Side-chain substitutions in an antibody Fv modeled against a barstar domain protein

The starting design was an antibody Fv that sat across a set of strands and a helix of its target, a barstar (barnase inhibitor) domain-containing protein from Micromonosporaceae. All structures and binding outcomes here were predictions from modeled interfaces, not measurements. Residues are numbered sequentially along each chain, rather than by an antibody convention.

Target sequence: MREAGTVNVVIDGRFILDEADLHRRLAGALGYGPYYCHDLDDLGRRLASGDPRPLQLVWIYAASLRLALGLELYDRYVRTLEEIEATDVGRDWNERFIFRVFE

Starting design: VH: QVQLQQSGAELVRPGASVTLSCKASGYSFLDFEIHWVKQTPVHGLEWIGTIFPESGLTAYNQKFKGKAILTAGKSSSTAYMELRSLTSEDSAVYYCTGFDYRGTYWGQGTLVTVSA VL: DVVMTQTPLSLPVSLGDQASISCRSSQSLYIAFGVNSLHWYLQKPGQSPNLLIYKASYRASGVPDRFSGSGSGTDFTLKISRVEAEDLGVYFCSQDRHTPITFGGGTKLEIK

Predicted starting complex, target first:
């Protein structure tokens, strides 16, 4: 883990304006550098390859995030993140990506 | 070695408020969330809400918004739940439960009895 | 809210029996690749709940292999292949696919 004790990244959907804003928050929180493309494809590739692990990504007030992104885009993000979590299930807890959503 | 130690039983009157505590030791308090769960014979287990101690951010079950207020003391590694405007329906055992990379942990529960 | 319905409410058994507990959800708990957001807990008499099975079929650390979970979508089953005295108590299913997190009403496993 890059910072001591940081294993949760919490995104508060009330404070996310759009897709670009989501990626700015994620890049900072996940420690992604200047070559991060700020899109779902690059986010998905990095998370699927274990960058970073361990990681729990939590969305709270996700209904607000869904409004900010629109239903179709929101669903693509959720499905991508859920699929990555699903491929890790059964691994040791300290080597997993975990995705949690609270409306 | 991970422990969530909850505060002791409360006997309170209707209309009052009470604050329950959940002290973590051996738990990565700032890294993971703390959930609060209500248990009654009638309704079983009900999720109240979750606090993320590092940020202080919370997510609530809509049913408990305004009833429960979750906070955390970072330096004391203690999560708190305030229950407001108590009624007999608030009589229950309340658990805190946490997750970290080693597993899930539950406090021993706090009995709250609301009696006129 | 997603309703979690457990059957039976009470399950009397003899030690050494196989036990089977059902949990049905009012909405799908399926995520992807056969993974479901359904979890099983055991609350032994006088204790807090403890996690047994997560994501429908994965045993938590330290849980004996006589416990197995199965099912997908809306129908889930917990099986205990040979019941031991330490297995007695109340079993709860839970889901965290949908907000709020909800629990089943419980199944009491008890000696005949």
């Amino acid at each position: 883990m890059r910072e001591a004790g940081t294993v949760n990244v919490v995104i508060d959907g009330r404070f996310i304006l759009d897709e670009a804003d989501l990626h700015r928050r994620l890049a900072g929180a996940l420690g992604y550098g200047p070559y991060y493309c700020h899109d779902l494809d690059d986010l998905g590739r990095r998370l699927a390859s274990g960058d970073p692990r361990p990681l729990q990504l939590v969305w709270i007030y996700a209904a607000s995030l869904r409004l900010a992104l629109g239903l179709e885009l929101y669903d693509r993000y959720v499905r991508t993140l859920e699929e990555i979590e699903a491929t890790d299930v059964g691994r040791d807890w300290n080597e997993r990506f975990i995705f949690r959503v609270f409306e | 070695q991970v422990q969530l130690q909850q505060s002791g039983a409360e006997l309170v009157r209707p209309g009052a408020s009470v604050t329950l505590s959940c002290k973590a030791s051996g738990y990565s308090f700032l890294d993971f969330e703390i959930h609060w769960v209500k248990q009654t014979p009638v309704h079983g287990l009900e999720w109240i809400g979750t606090i993320f101690p590092e940020s202080g951010l919370t997510a609530y079950n809509q049913k408990f918004k305004g009833k429960a207020i979750l906070t955390a003391g970072k330096s004391s590694s203690t999560a708190y739940m305030e229950l407001r405007s108590l009624t007999s329906e608030d009589s229950a055992v309340y658990y805190c439960t946490g997750f970290d990379y080693r597993g899930t942990y539950w406090g021993q529960g706090t009995l709250v009895t609301v009696s006129a | 809210d997603v309703v979690m319905t457990q059957t039976p409410l009470s399950l009397p058994v003899s030690l050494g029996d196989q036990a089977s507990i059902s949990c049905r959800s009012s909405q799908s708990l399926y995520i992807a690749f056969g993974v479901n957001s359904l979890h099983w807990y055991l609350q032994k008499p006088g204790q807090s709940p403890n996690l047994l099975i997560y994501k429908a079929s994965y045993r938590a650390s330290g849980v004996p292999d006589r416990f197995s979970g199965s099912g997908s979508g809306t129908d889930f089953t917990l099986k205990i292949s040979r019941v031991e005295a330490e297995d007695l108590g109340v079993y709860f299913c839970s889901q965290d696919r949908h907000t709020p997190i909800t629990f089943g009403g419980g199944t009491k496993l008890e000696i005949k």

The heavy chain covered the strands. Its Phe52 and Leu57 lay on a hydrophobic patch formed by target Val10, Val58 and Ile60, and its Trp47 and Ala59 met target Phe102. Heavy-chain Phe99 and Tyr101 rested against target Trp93, while heavy-chain Glu33 hydrogen-bonded to target Gln56 and formed a salt bridge with target Arg100.

The light chain followed the helix and the adjoining loop, from target Glu82 to Gly90, mainly through CDR-L1 and CDR-L2. Light-chain Lys55, Asp96 and Arg97 formed salt bridges with target Glu85, Arg100 and Glu82, respectively. Each variant was made from the running best, initially this design, and compared with it.

1. Light-chain A32Y, in CDR-L1, lowered predicted affinity sharply. Alanine had rested against Glu83 of the target helix. Tyrosine kept that contact, lay against target Arg79 and hydrogen-bonded to it as well. These added contacts did not explain the loss, although the large ring may have been hard to accommodate so close to the helix. Alanine was retained.

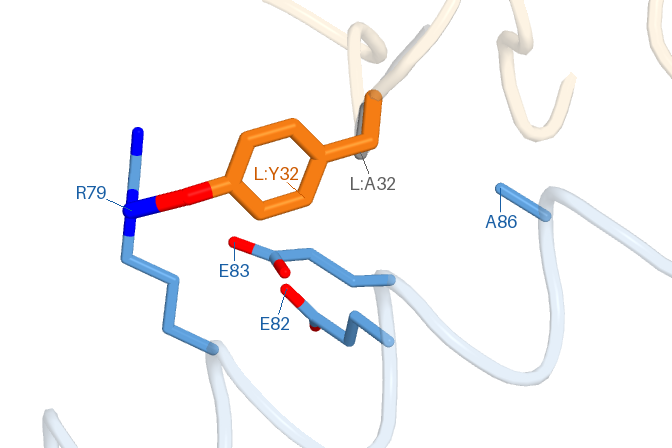
Light-chain A32Y is shown with the old side chain in gray, the new one in orange, and target Arg79, Glu82, Glu83 and Ala86 in blue. These views use one predicted model apiece and draw its polar contacts as dashes; the text goes by what most predictions agree on, which may be fewer bonds.

2. With heavy-chain D100Y, in CDR-H3, predicted affinity fell. Neither aspartate nor tyrosine made a lasting contact with the target, so direct interactions offered no explanation. An effect on loop shape was possible, since the position lay between two contacting residues, heavy-chain Phe99 and Tyr101. The variant was set aside.

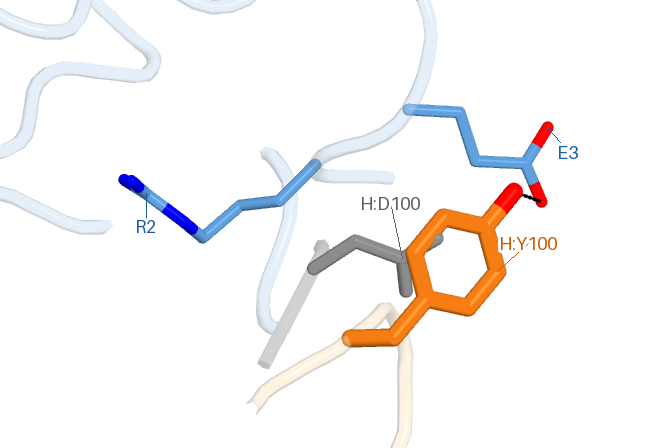
Heavy-chain D100Y is shown with target Arg2 and Glu3.

3. Predicted affinity dropped steeply with light-chain Y58V, in CDR-L2. Tyrosine had lain against target Val89 and Gly90, in the loop after the helix, whereas the valine variant could not be placed reliably on the target. Glycine leaves the backbone exposed for a flat ring to cover, and a short, branched side chain probably lacked both the reach and the shape to do so. Tyrosine stayed.

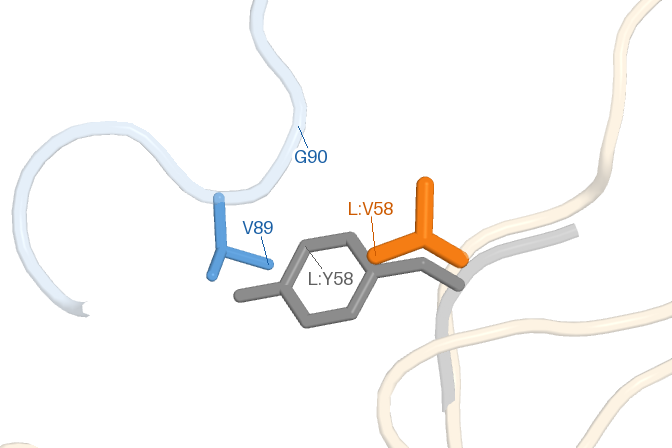
Light-chain Y58V appears with target Val89 and Gly90.

4. Heavy-chain T50S, in CDR-H2, brought a large fall in predicted affinity. Threonine had only grazed target Phe102, yet removing its methyl group left the binding orientation uncertain. So slight a contact did not account for the result. The branched side chain may instead have supported nearby parts of the binder, and the starting design remained the running best.

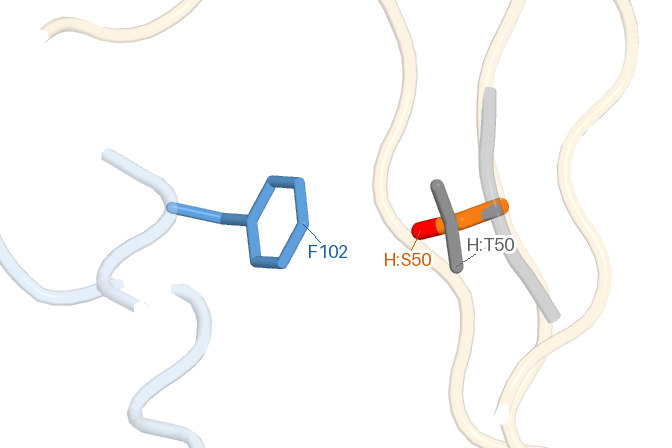
The heavy-chain T50S variant is laid onto the earlier design's pose, with target Phe102.

5. Light-chain F33K, in CDR-L1, raised predicted affinity. Phenylalanine had contacted Glu83, Ala86 and Thr87 of the target helix, and in this model lysine kept only the contact with Ala86. Because the helix carried Glu82, Glu83 and Glu85, a flexible, positively charged side chain plausibly suited it better than a hydrophobic ring, although no new salt bridge appeared. This variant became the running best.

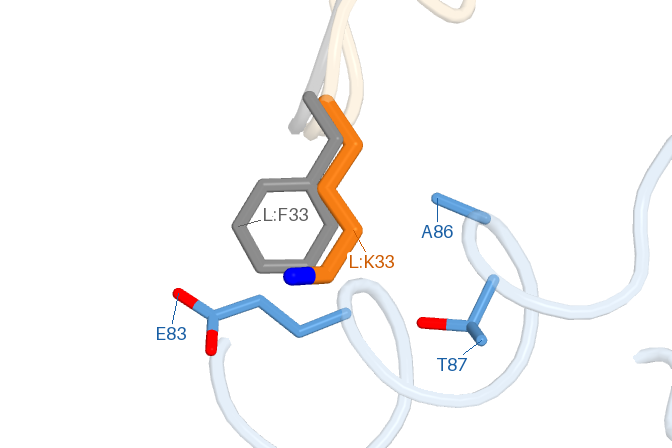
Light-chain F33K is drawn with target Glu83, Ala86 and Thr87.

6. Predicted affinity declined with heavy-chain L57V, in CDR-H2. Leucine had spanned Val10 and Ile60 on the target strands, while valine reached only Ile60. Both side chains are hydrophobic, so the likely cost was length: with one carbon fewer, valine covered less of the patch. Leucine was kept.

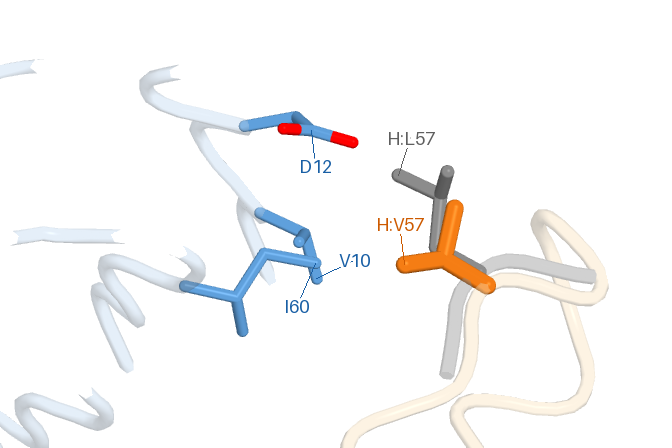
Heavy-chain L57V is shown with target Val10, Asp12 and Ile60.

7. Heavy-chain F32P, in CDR-H1, left predicted affinity about the same. Proline, like phenylalanine, only brushed target Asn8, and elsewhere heavy-chain His35 came into contact with target Phe102. The aromatic ring therefore seemed dispensable at this position, but the exchange offered no clear advantage and was not carried forward.

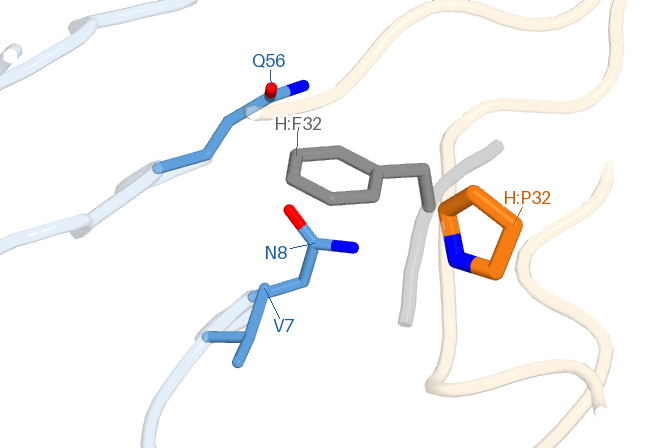
Heavy-chain F32P appears with target Val7, Asn8 and Gln56.

8. With light-chain V35Y, in CDR-L1, predicted affinity fell far below that of the running best. Valine had fitted against target Ala86 and Val89, where the helix gave way to a loop. No dependable arrangement of the complex emerged with tyrosine. The site probably had room for a compact hydrophobic group but not for a long, rigid ring, and valine stayed.

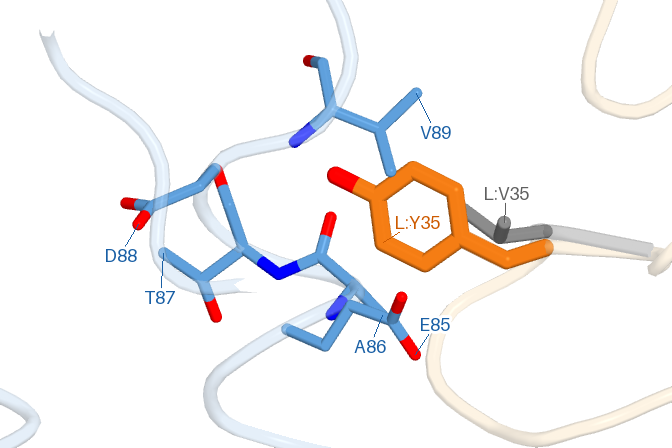
The light-chain V35Y variant is laid onto the earlier design's pose, with target residues Glu85 through Val89.

9. Predicted affinity held roughly steady with light-chain Y58F. Phenylalanine covered target Val89 and Gly90 just as tyrosine had. Set beside the loss with valine, this suggested that the ring did the useful work at this CDR-L2 position and that the hydroxyl contributed little. The running best kept its tyrosine.

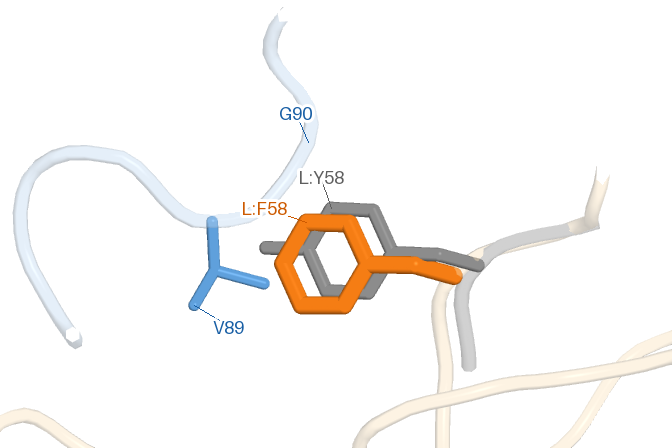
Light-chain Y58F is drawn with target Val89 and Gly90.

10. Light-chain R97H, in CDR-L3, made little difference to predicted affinity. Arginine had formed a salt bridge with target Glu82, which histidine scarcely reached. That ion pair apparently added little overall, as can happen when the attraction between charges is offset by the cost of drawing them away from water. The substitution was not adopted.

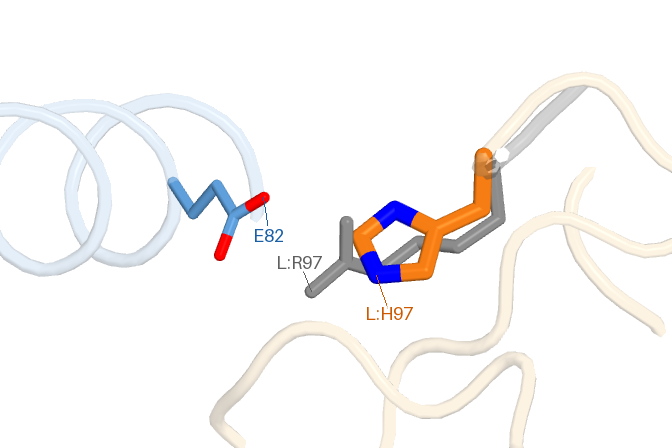
Light-chain R97H is shown with target Glu82.

11. Heavy-chain F52V, in CDR-H2, reduced predicted affinity greatly. Phenylalanine had covered target Val10, Val58 and Ile60, whereas valine made only glancing contact with target Ile60 and Phe102. The neighbors shifted too. Heavy-chain Glu33 lost its hydrogen bond to target Gln56 and met target Phe102, which heavy-chain Trp47 no longer touched, and heavy-chain Leu57 traded target Val10 for Tyr61. The large ring thus appeared both to cover the hydrophobic patch and to keep the heavy chain aligned on the strands. It was retained.

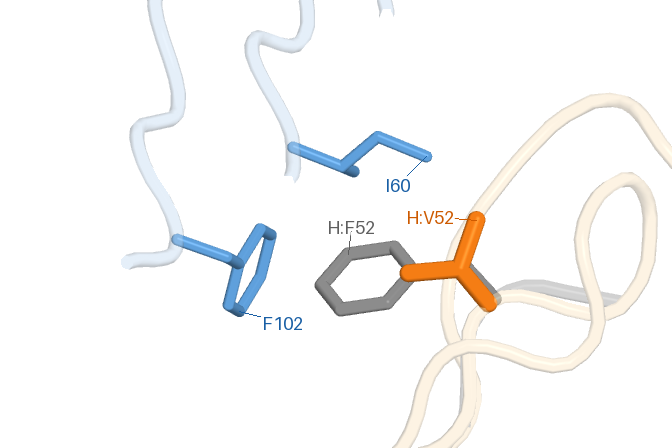
Heavy-chain F52V is shown with target Ile60 and Phe102, with the old binder laid onto the new pose.

12. A steep fall in predicted affinity followed light-chain Y58E, which was discarded. The tyrosine ring had lain on target Val89 and Gly90, but with glutamate the Fv had no well-defined placement. A carboxylate was probably a poor partner for this uncharged surface, particularly near an acidic helix. Of the replacements tried here, only the aromatic one was tolerated.

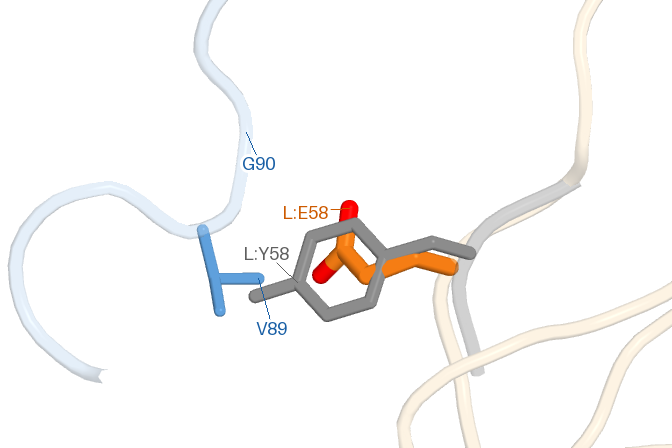
Light-chain Y58E appears with target Val89 and Gly90.

13. With heavy-chain T58A, in CDR-H2, predicted affinity was essentially unchanged. Threonine and alanine both lay at the very edge of contact with target Ile60 and Tyr61. Unlike its heavy-chain neighbor Leu57, this side chain seemed to bear little of the interface and could be shortened without evident cost. The running best stayed as it was.

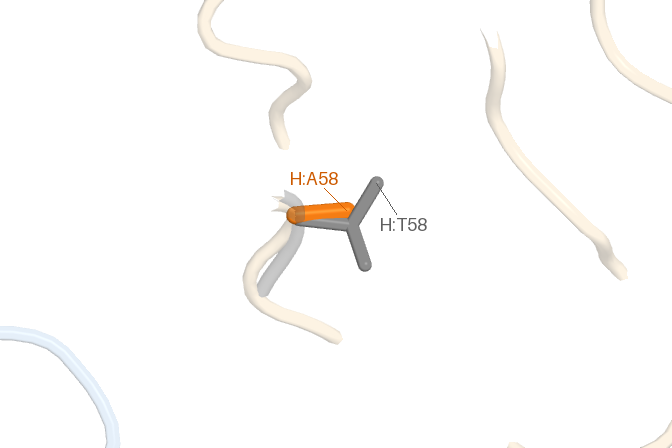
Heavy-chain T58A is shown with no target residue near enough to be drawn.

14. Light-chain T99V, in CDR-L3, sent predicted affinity sharply down. In the running best, threonine had hydrogen-bonded to the backbone of target Val101 and Glu103 and rested against Glu103. Valine merely skimmed target Val101, Phe102 and Glu103, and light-chain Lys33 also lost its contact with target Ala86. Valine has nearly the shape of threonine but carries a methyl in place of the hydroxyl, which pointed to lost hydrogen bonding as the cause. Threonine was kept.

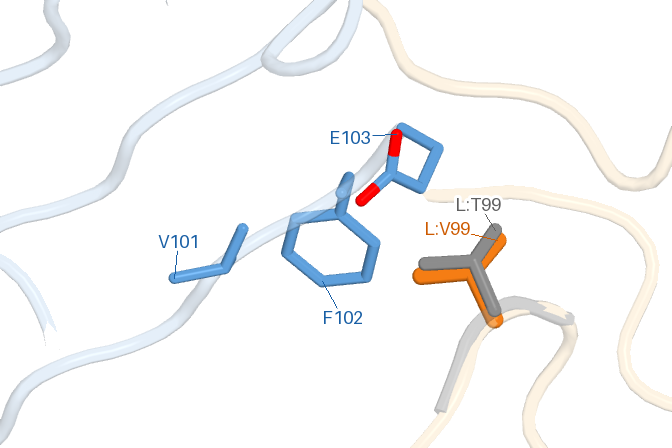
Light-chain T99V is drawn with target Val101, Phe102 and Glu103.

15. Predicted affinity fell heavily with heavy-chain F52D. Where phenylalanine had sat on target Val10, Val58 and Ile60, aspartate gave no convincing model of the complex. Like valine, it was probably too small to cover the patch, and burying its charge against aliphatic side chains would have carried a further cost. The variant was dropped.

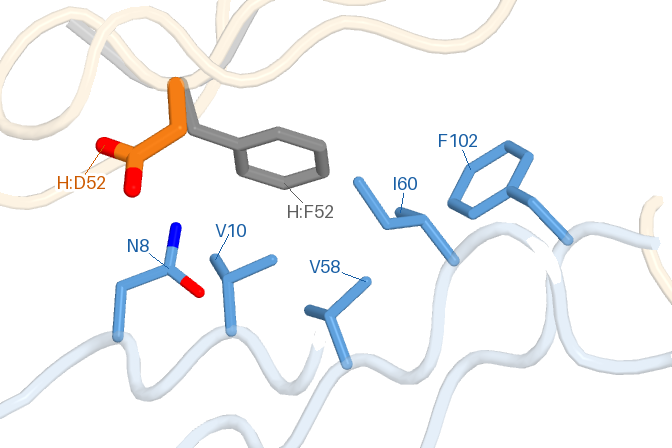
The heavy-chain F52D variant is laid onto the earlier design's pose, with target Asn8, Val10, Val58, Ile60 and Phe102.

16. With light-chain S37N, in CDR-L1, predicted affinity rose. Neither serine nor asparagine touched the target consistently, and the contact changes appeared in CDR-H3 instead. Heavy-chain Tyr101 left target Trp93, settled against target Val7 and Pro54, and formed a backbone-to-backbone hydrogen bond with target Asn94. Asparagine may have acted indirectly, by altering how the light chain supported that loop. It joined light-chain F33K in the running best.

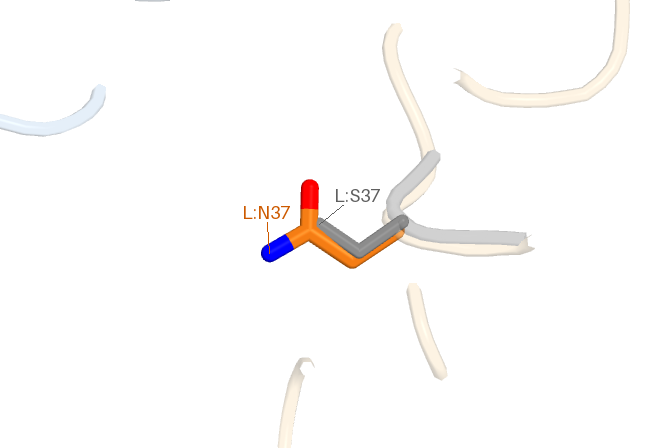
Light-chain S37N is shown with no target residue within drawing range.

17. Light-chain V35R caused a large drop in predicted affinity. Arginine preserved valine's contacts with target Ala86 and Val89 and added a hydrogen bond to the Ala86 backbone. Elsewhere, heavy-chain Tyr101 returned to target Trp93 and lost its backbone bond with target Asn94, while light-chain Tyr54 lost contact with target Trp93. A close approach of like charges, light-chain Lys55 and target Arg96, was relieved, evidently without compensating. As with tyrosine, extra bulk here seemed to disturb the wider fit, and valine was retained.

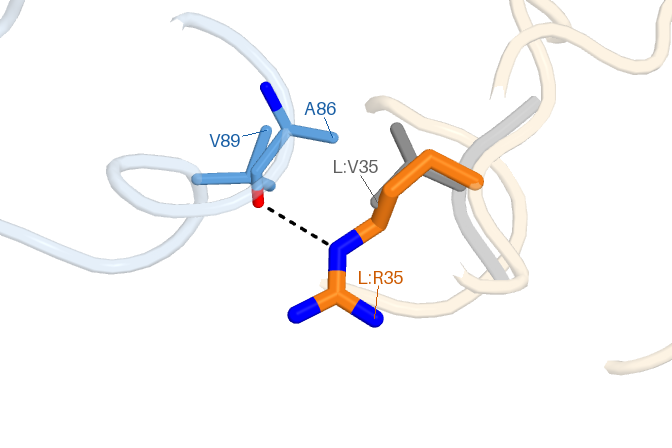
Light-chain V35R appears with target Ala86 and Val89.

18. Heavy-chain F32L, in CDR-H1, increased predicted affinity and was carried forward. Leucine touched target Asn8 as lightly as phenylalanine had, but heavy-chain Glu33 now packed against its salt-bridge partner, target Arg100, and heavy-chain Phe52 reached target Asn8. Proline had also removed the ring, without benefit, so the gain may have depended on leucine's particular shape letting nearby residues settle closer to the strands.

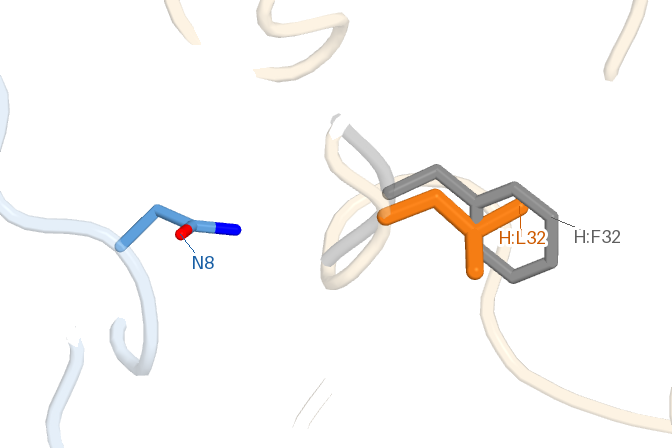
Heavy-chain F32L is shown with target Asn8.

The best design overall combined light-chain F33K/S37N with heavy-chain F32L. Its predicted affinity was far above that of the starting design, and its interface was modeled with confidence.

Final design: VH: QVQLQQSGAELVRPGASVTLSCKASGYSFLDLEIHWVKQTPVHGLEWIGTIFPESGLTAYNQKFKGKAILTAGKSSSTAYMELRSLTSEDSAVYYCTGFDYRGTYWGQGTLVTVSA VL: DVVMTQTPLSLPVSLGDQASISCRSSQSLYIAKGVNNLHWYLQKPGQSPNLLIYKASYRASGVPDRFSGSGSGTDFTLKISRVEAEDLGVYFCSQDRHTPITFGGGTKLEIK

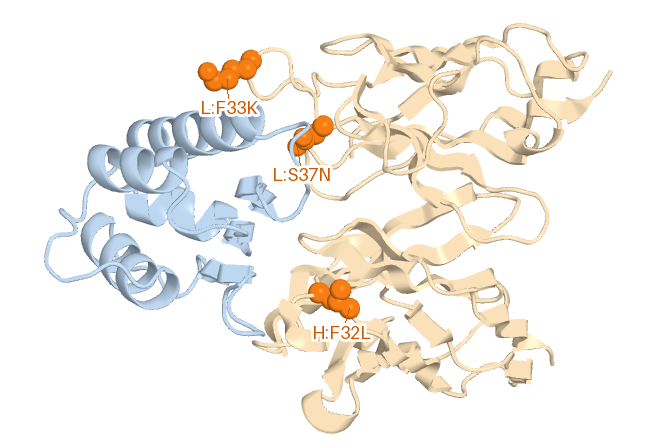
The whole final complex is shown with the target in pale blue, the binder in pale orange, and the side chains that differ from the start as orange spheres.

On the target strands, the predictions favored broad hydrophobic cover: a large ring at heavy-chain position 52 and the reach of leucine at 57, together spanning target Val10, Val58 and Ile60. Along the helix and its adjoining loop, they favored a small residue at light-chain position 32, lysine over phenylalanine at 33, compact valine at 35 and an aromatic ring at 58. At the end of the target chain, they favored a hydroxyl at light-chain position 99 that could bond to the backbone. The salt bridges from heavy-chain Glu33 and light-chain Asp96 to target Arg100 persisted in the final design but were not tested, whereas the one from light-chain Arg97 to target Glu82 appeared dispensable.

Positions with little or no target contact also mattered, with the models preferring light-chain Asn37 and heavy-chain Leu32, Thr50 and Asp100, probably for the support they gave to contacting residues. The changes to avoid, by these predictions, were shortening or adding negative charge to the side chains that covered the hydrophobic strands and target Val89, removing the hydroxyl of light-chain Thr99, and adding bulk at light-chain positions 32 and 35, even when the larger residue offered a new hydrogen bond.